Our starting design is an 82-residue helical minibinder that lays its first and third helices against a MoaD/ThiS family protein from a Candidatus Bathyarchaeota archaeon.

Here is the target: MRVKIRLLGVLRDAGGLKEMIIDAPDGSTVGSIIKQMMADDDAIRKALWDESVNSPIPNALIMLDGVEVNNLQGTKTPTQPNQELVLLSVVHGG

And here is the starting binder: MSKEEMKELAYELIDAILKALEKLKKGDMKAEKKYHDKMEELEDLLRDLKASKEDHSKLINLIETAIKMQKMQFRDIMAANQ

Co-folded model of the target and the binder:
Amino acid sequence: MRVKIRLLGVLRDAGGLKEMIIDAPDGSTVGSIIKQMMADDDAIRKALWDESVNSPIPNALIMLDGVEVNNLQGTKTPTQPNQELVLLSVVHGG
Amino acid sequence: MSKEEMKELAYELIDAILKALEKLKKGDMKAEKKYHDKMEELEDLLRDLKASKEDHSKLINLIETAIKMQKMQFRDIMAANQ
Repeated sequence: MRVKIRLLGVLRDAGGLKEMIIDAPDGSTVGSIIKQMMADDDAIRKALWDESVNSPIPNALIMLDGVEVNNLQGTKTPTQPNQELVLLSVVHGG
Repeated sequence: MSKEEMKELAYELIDAILKALEKLKKGDMKAEKKYHDKMEELEDLLRDLKASKEDHSKLINLIETAIKMQKMQFRDIMAANQ
């Protein structure tokens, strides 16, 4: 199944692309799709992945079809064909 | 402007605001005007989408979520830069 990822901020700069399409197994979660993307692009992984919590969430706002995944099941949220993930880099204060 | 064009405009405004926030975090205070100008443009787009006869609920929710986050980031960055 196809899921589109839209990159914003430093993630867009790291990947060199505004968007990409991930072809993943049916029933793939938000987390597995993001891991598949990072496996293909180490610059995106370094910009996104927080090693201390093993998660992209501290460094990115993740929205699935306009809904923040933290209001769903987080990275375990299941995806459907042709949905869009928007990854917006978090800018931490201070 | 088509649905897709409005979505692309929203993404570009959100990206521009995020880039202004990164500059402010690095101490480049000249980016403050750009932050406010682009946020105003994004809020204007949100108002137009809400007034539209067409259903833009997914994009409206995306924009509202981004605005909330980016305004909190702006506050935190500006407080830290004092």

Every structure and every change in binding we discuss is computed by a model, with nothing measured.

On the binder's first helix, Tyr11, Ile14 and Leu18 cover a stretch of target that includes Val86, Leu88 and Gly9. Around them, the binder forms salt bridges from Lys7 to target Glu84, from Glu8 to target Arg6, and from Glu12 and Asp15 to target Arg12. On its third helix, Leu62, Thr65 and Met69 cover target Leu61 and Met63. Both helices reach Val91 in the target's tail.

## Step 1: D15M/K19L

We begin with D15M/K19L, and predicted binding is essentially unchanged. Binder Asp15 gives up its salt bridge to target Arg12 and its hydrogen bond to the target's Gly9 backbone, while binder Lys19 gives up its bridge to target Asp13. The new leucine finds no lasting partner, but the methionine settles against target Leu8, Gly9, Gly16 and Leu17, perhaps repaying the lost polar contacts. The starting design remains the running best.

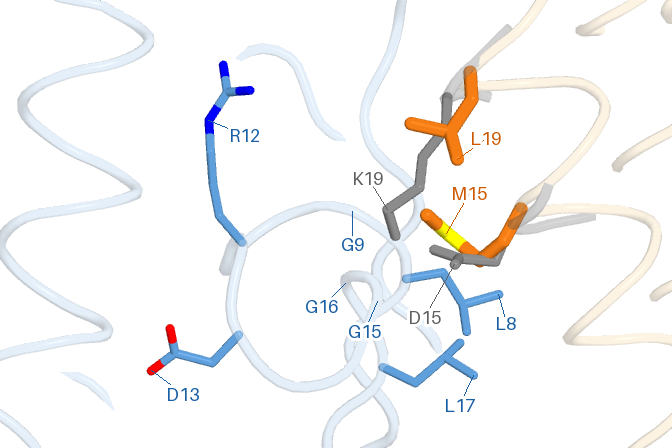
D15M/K19L near target Leu8, Gly9, Arg12 and Asp13, with old side chains gray, new ones orange and target residues blue. Here and below, any dashes link polar atoms that lie close in one sampled model; some don't hold up in repeat predictions, and the text doesn't count them.

## Step 2: Y11L/Q73M

Y11L/Q73M brings a predicted gain. Binder Tyr11 lies against target Arg6 and Val86 and hydrogen-bonds to target Glu84; the smaller leucine rests on target Arg6 and Leu8 instead. At binder position 73, methionine keeps glutamine's contact with target Val91 and adds target Val90. Both substitutions plausibly suit their greasy neighbors, though we cannot divide the credit. We carry both forward.

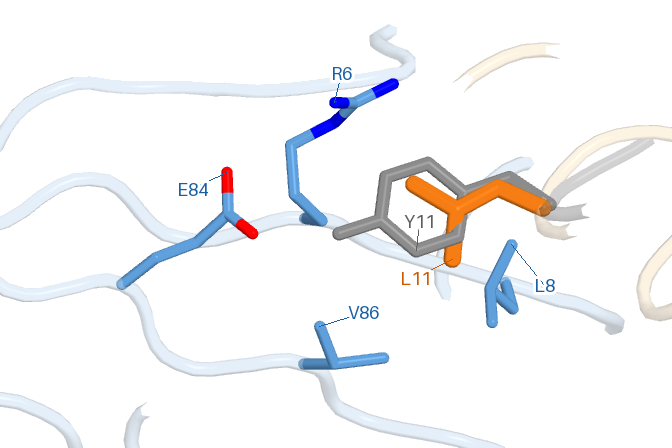
Y11L beside target Arg6, Leu8, Glu84 and Val86.

## Step 3: K19P/I77L

With K19P/I77L, we get a large predicted loss. Binder Leu77 still meets target Val91, as isoleucine does. Proline, however, removes the bridge from binder Lys19 to target Asp13, and binder Glu22 leaves target Val10. That bridge also disappears in the first step without a net cost, so the likelier problem is proline itself, which lacks the backbone hydrogen a helix needs. Neither substitution stays.

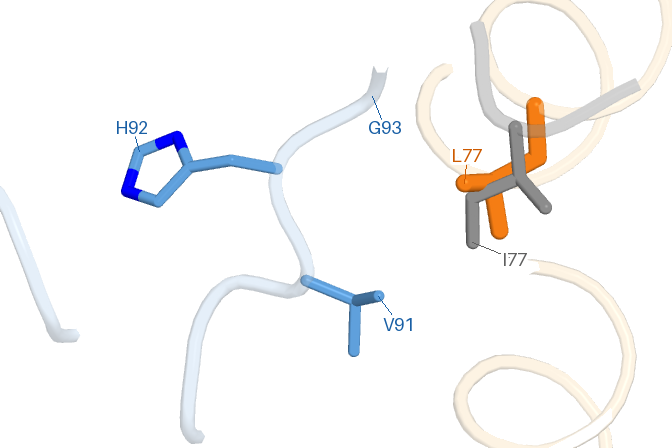
I77L beside target Val91, His92 and Gly93.

## Step 4: E22P/A66M

Next is E22P/A66M, a predicted loss. Binder Ala66 only grazes target Leu88, whereas methionine reaches target Leu61, Met63 and Leu88. But the proline drops binder Glu22's contacts with target Val10 and Val91, and binder Leu21 and Lys25 also let go of that tail valine. A distorted first helix may outweigh the added packing, and the running best stands.

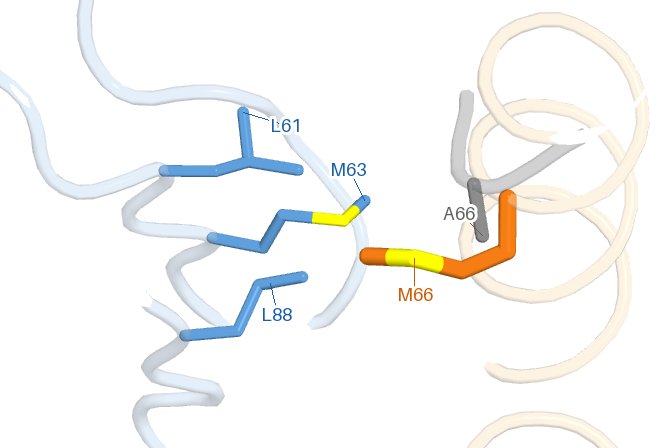
A66M facing target Leu61, Met63 and Leu88.

## Step 5: E8Y/K58R

E8Y/K58R produces a predicted loss. Binder Glu8's salt bridge to target Arg6 goes, leaving a tyrosine that just brushes target Lys18. Binder Lys58's bridge to target Asp65 goes too, because the arginine hardly engages it. Keeping a charge, we see, does not guarantee keeping its partner. We set this pair aside.

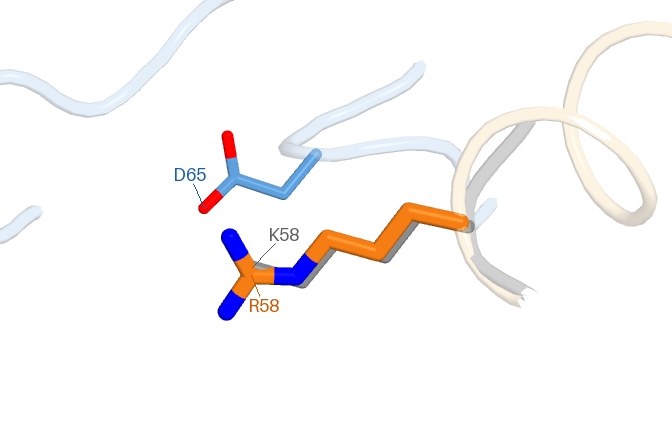
K58R near target Asp65.

## Step 6: E8A/L21A

Trimming side chains with E8A/L21A leads to a predicted loss. Binder Ala21 still touches target Val91, although it has less surface to offer than leucine. Binder Ala8 cannot pair with target Arg6. That broken bridge is shared with the previous step, which suggests it matters, but neither step isolates it. The running best is unchanged.

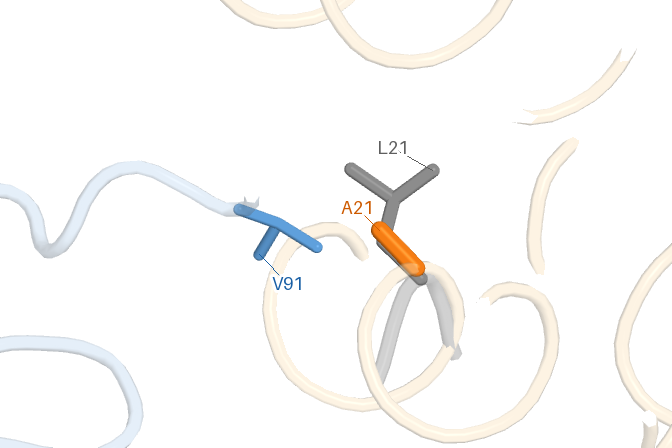
L21A next to target Val91.

## Step 7: M69V/M73I

For M69V/M73I, the result is a predicted loss. Binder Val69 keeps the contact with target Leu61, but binder Ile73 holds only target Val90, where methionine spans Val90 and Val91. Binder Leu21 and Glu22 also lose target Val91. Side chains that branch near the backbone have less reach than methionine and favor helices less, and either effect could contribute. Both methionines remain.

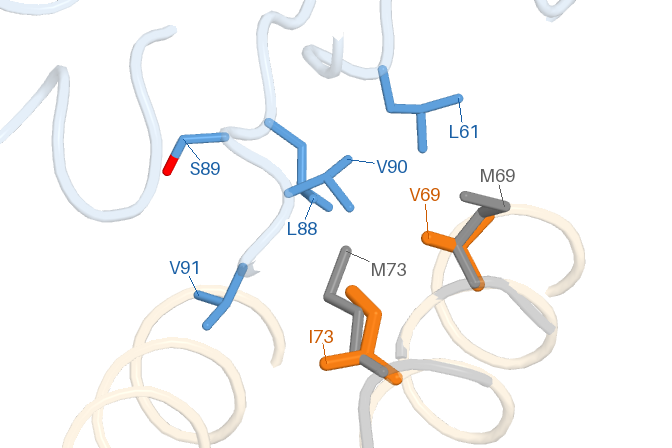
M69V/M73I with target Leu61, Leu88, Val90 and Val91.

## Step 8: D15E/L18F

Now take D15E/L18F, where the predicted loss is large. In the running best, binder Asp15 engages target Arg12 and the Gly9 backbone, and binder Leu18 nestles against target Leu8, Gly9 and Leu88. The variant cannot be placed reliably, so we have no new contacts to read. Both replacements are larger, and crowding is one possible explanation. We keep neither.

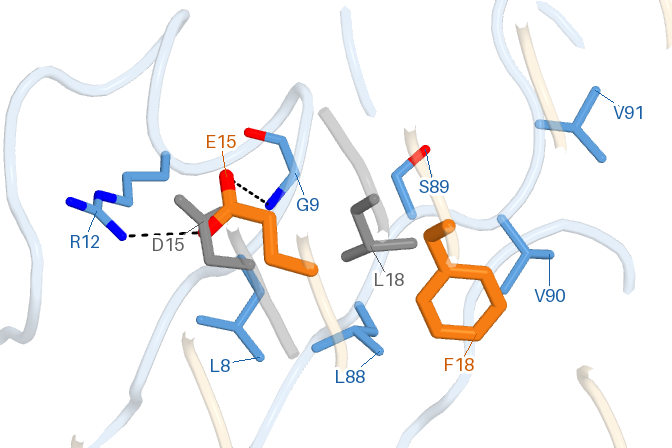
D15E/L18F near target Leu8, Gly9, Arg12 and Leu88.

## Step 9: A66E/M73I

A66E/M73I comes out as a large predicted loss. Replacing binder Ala66 with glutamate presses a charged side chain against target Leu88, probably a poor match for that nonpolar surface. Binder Ile73 again covers only part of methionine's footprint, this time target Val91. Binder Ile14 also loses target Leu88, and binder Thr65 loses target Leu61. The pair is dropped.

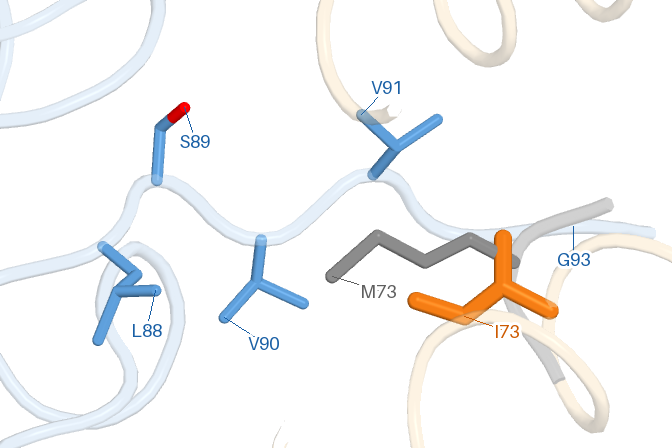
M73I alongside target Leu88, Val90, Val91 and Gly93.

## Step 10: E12W/M73L

From E12W/M73L we get a large predicted loss. Binder Glu12 bridges to target Arg12 and Lys18, while tryptophan finds no stable contact. Binder Leu73 retains target Val90 but misses Val91, and binder Lys25 loses its hydrogen bond to the target's His92 backbone. Some packing appears elsewhere, apparently too little to compensate, so we stay with the running best.

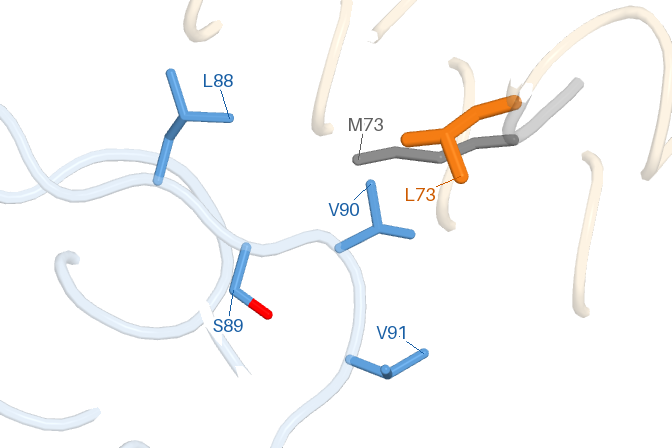
M73L alongside target Leu88, Ser89, Val90 and Val91.

## Step 11: D15S/L62Y

D15S/L62Y gives a large predicted loss. With no trustworthy placement for this variant, we can reason only from the old contacts. Serine lacks the charge that binder Asp15 offers target Arg12, and tyrosine may be too bulky where binder Leu62 meets target Met63 and Val86. Neither goes forward.

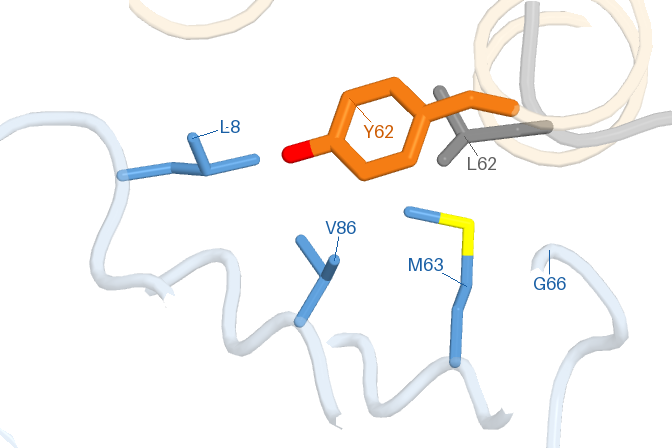
L62Y among target Leu8, Met63, Gly66 and Val86.

## Step 12: L62E/I77V

With L62E/I77V, we see a predicted gain. Binder Glu62 keeps leucine's contact with target Met63, gives up target Val86, and hydrogen-bonds to the backbone of target Gly66. It also sits near the like-charged target Glu84, and binder Val77 only skims the target Val91 that isoleucine rests against. Reaching the Gly66 loop of the target may help, but these contacts do not fully explain the result. Both substitutions join the running best.

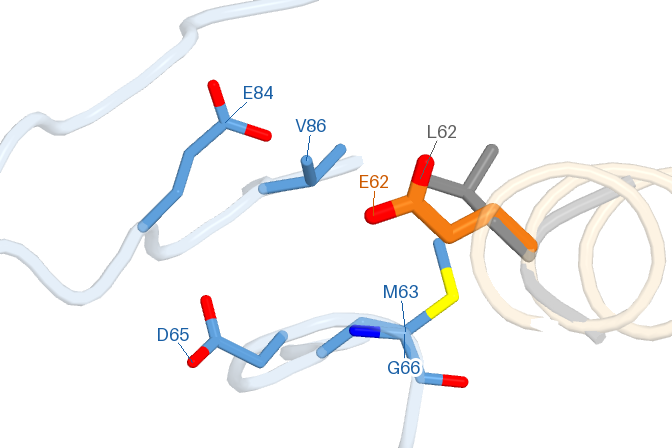
L62E among target Met63, Gly66, Glu84 and Val86.

## Step 13: I14M/M69R

I14M/M69R yields a predicted gain. At binder position 14, methionine keeps target Leu88 and extends to target Leu8. Binder Arg69 still lies along target Leu61 and adds a salt bridge to target Glu68, showing how arginine can pack with its stem and pair with its tip. Binder Leu11 also picks up target Val86, and binder Gln70 picks up target Leu88. Together, these additions seem to outweigh binder Lys58 losing target Asp65, and this becomes the running best.

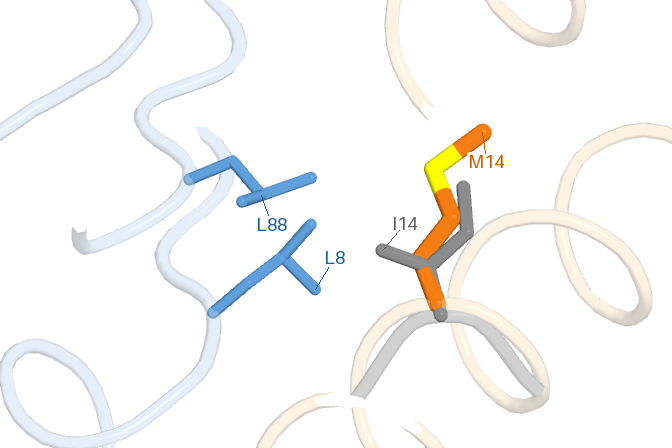
I14M with target Leu8 and Leu88.

## Step 14: L21W/N61Q

The pair L21W/N61Q shows a large predicted loss. Beforehand, binder Leu21 touches target Val91, and binder Asn61 hydrogen-bonds to the target's Gly66 backbone. Tryptophan might crowd the tail and glutamine might overshoot that bond, but the variant's position is too uncertain to tell. We leave both behind.

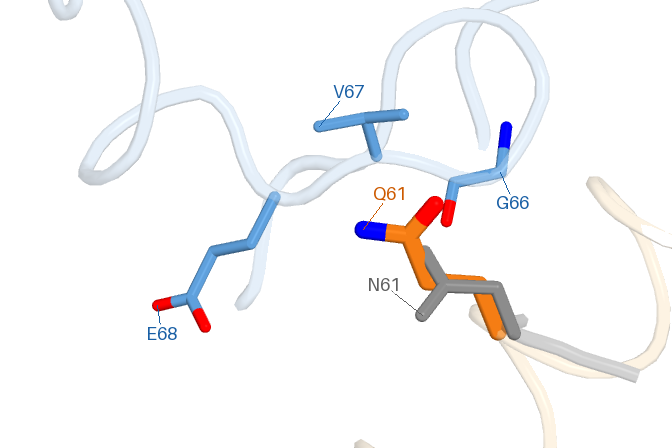
N61Q near target Gly66, Val67 and Glu68, with the variant superimposed on the earlier design's pose.

## Step 15: E8D/E12I

After E8D/E12I, there is a large predicted loss. No dependable arrangement of the complex emerges, so the explanation is tentative. Aspartate may be too short to preserve binder Glu8's bridge to target Arg6, and isoleucine cannot replace binder Glu12's bridges to target Arg12 and Lys18. Both glutamates stay.

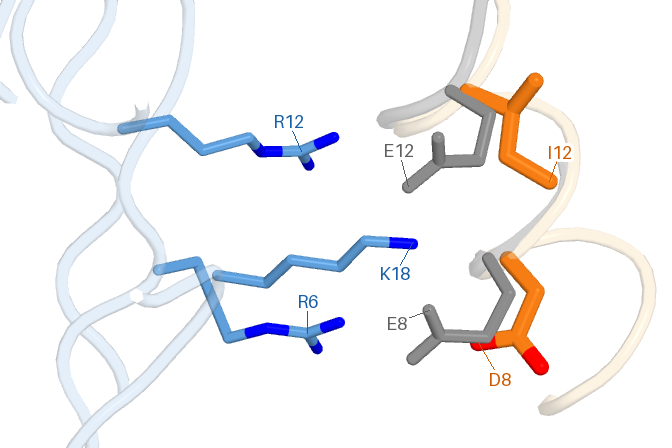
E8D/E12I near target Arg6, Arg12 and Lys18, with the variant overlaid on the earlier design's pose.

## Step 16: M73Q/D76E

M73Q/D76E results in a large predicted loss. Back at binder position 73, glutamine touches target Val91 and hydrogen-bonds to its backbone, but gives up target Val90. Binder Glu76 loses aspartate's faint contact with target Gly93, and binder Ala80 leaves that glycine too. This fits a preference for methionine across the tail valines, although the substitutions are not separated. Neither is kept.

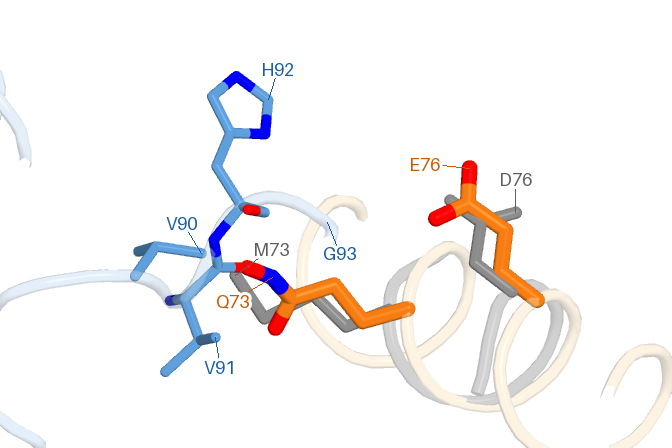
M73Q/D76E near target Val90, Val91, His92 and Gly93, with the old binder superimposed on the new pose.

## What this target wants

The overall best carries Y11L/I14M/L62E/M69R/Q73M/I77V, a large predicted gain over the start.

Here is its sequence: MSKEEMKELALELMDAILKALEKLKKGDMKAEKKYHDKMEELEDLLRDLKASKEDHSKLINEIETAIKRQKMMFRDVMAANQ

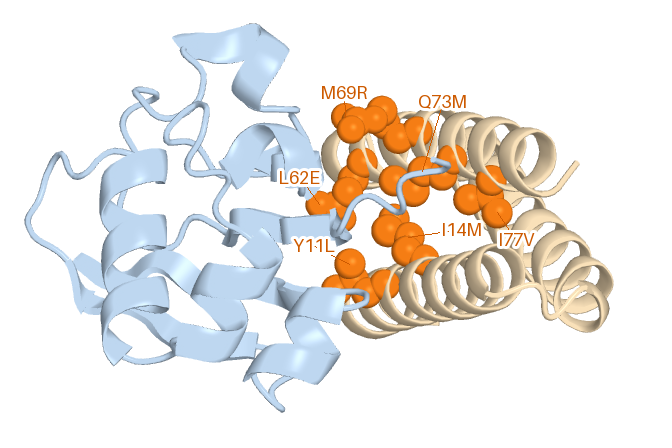
The whole final complex, with the target pale blue, the binder pale orange and the side chains that differ from the start as orange spheres.

Because substitutions come in pairs, our lessons about single positions are inferences. The predictions favor a nonpolar center, with binder Leu11, Met14 and Leu18 covering target Leu8, Val86 and Leu88. At the target's tail, they favor a flexible methionine at binder position 73 spanning target Val90 and Val91, supported by binder Leu21, Glu22 and Lys25.

Around that center, they favor charges that reach their partners: binder Glu8 for target Arg6, binder Glu12 for target Arg12 and Lys18, and binder Arg69 for target Glu68. Binder Asp15 also pairs with target Arg12, though methionine appears tolerable there, and the binder's polar Asn61 and Glu62 suit the target's Gly66 loop.

The predictions argue against prolines in the binder's first helix, against removing its glutamates at positions 8 and 12, and against a negative charge facing target Leu88. They also discourage bulky aromatics at binder positions 18, 21 and 62, and any of the tested replacements for binder Met73, each of which covers less of the tail's valine surface.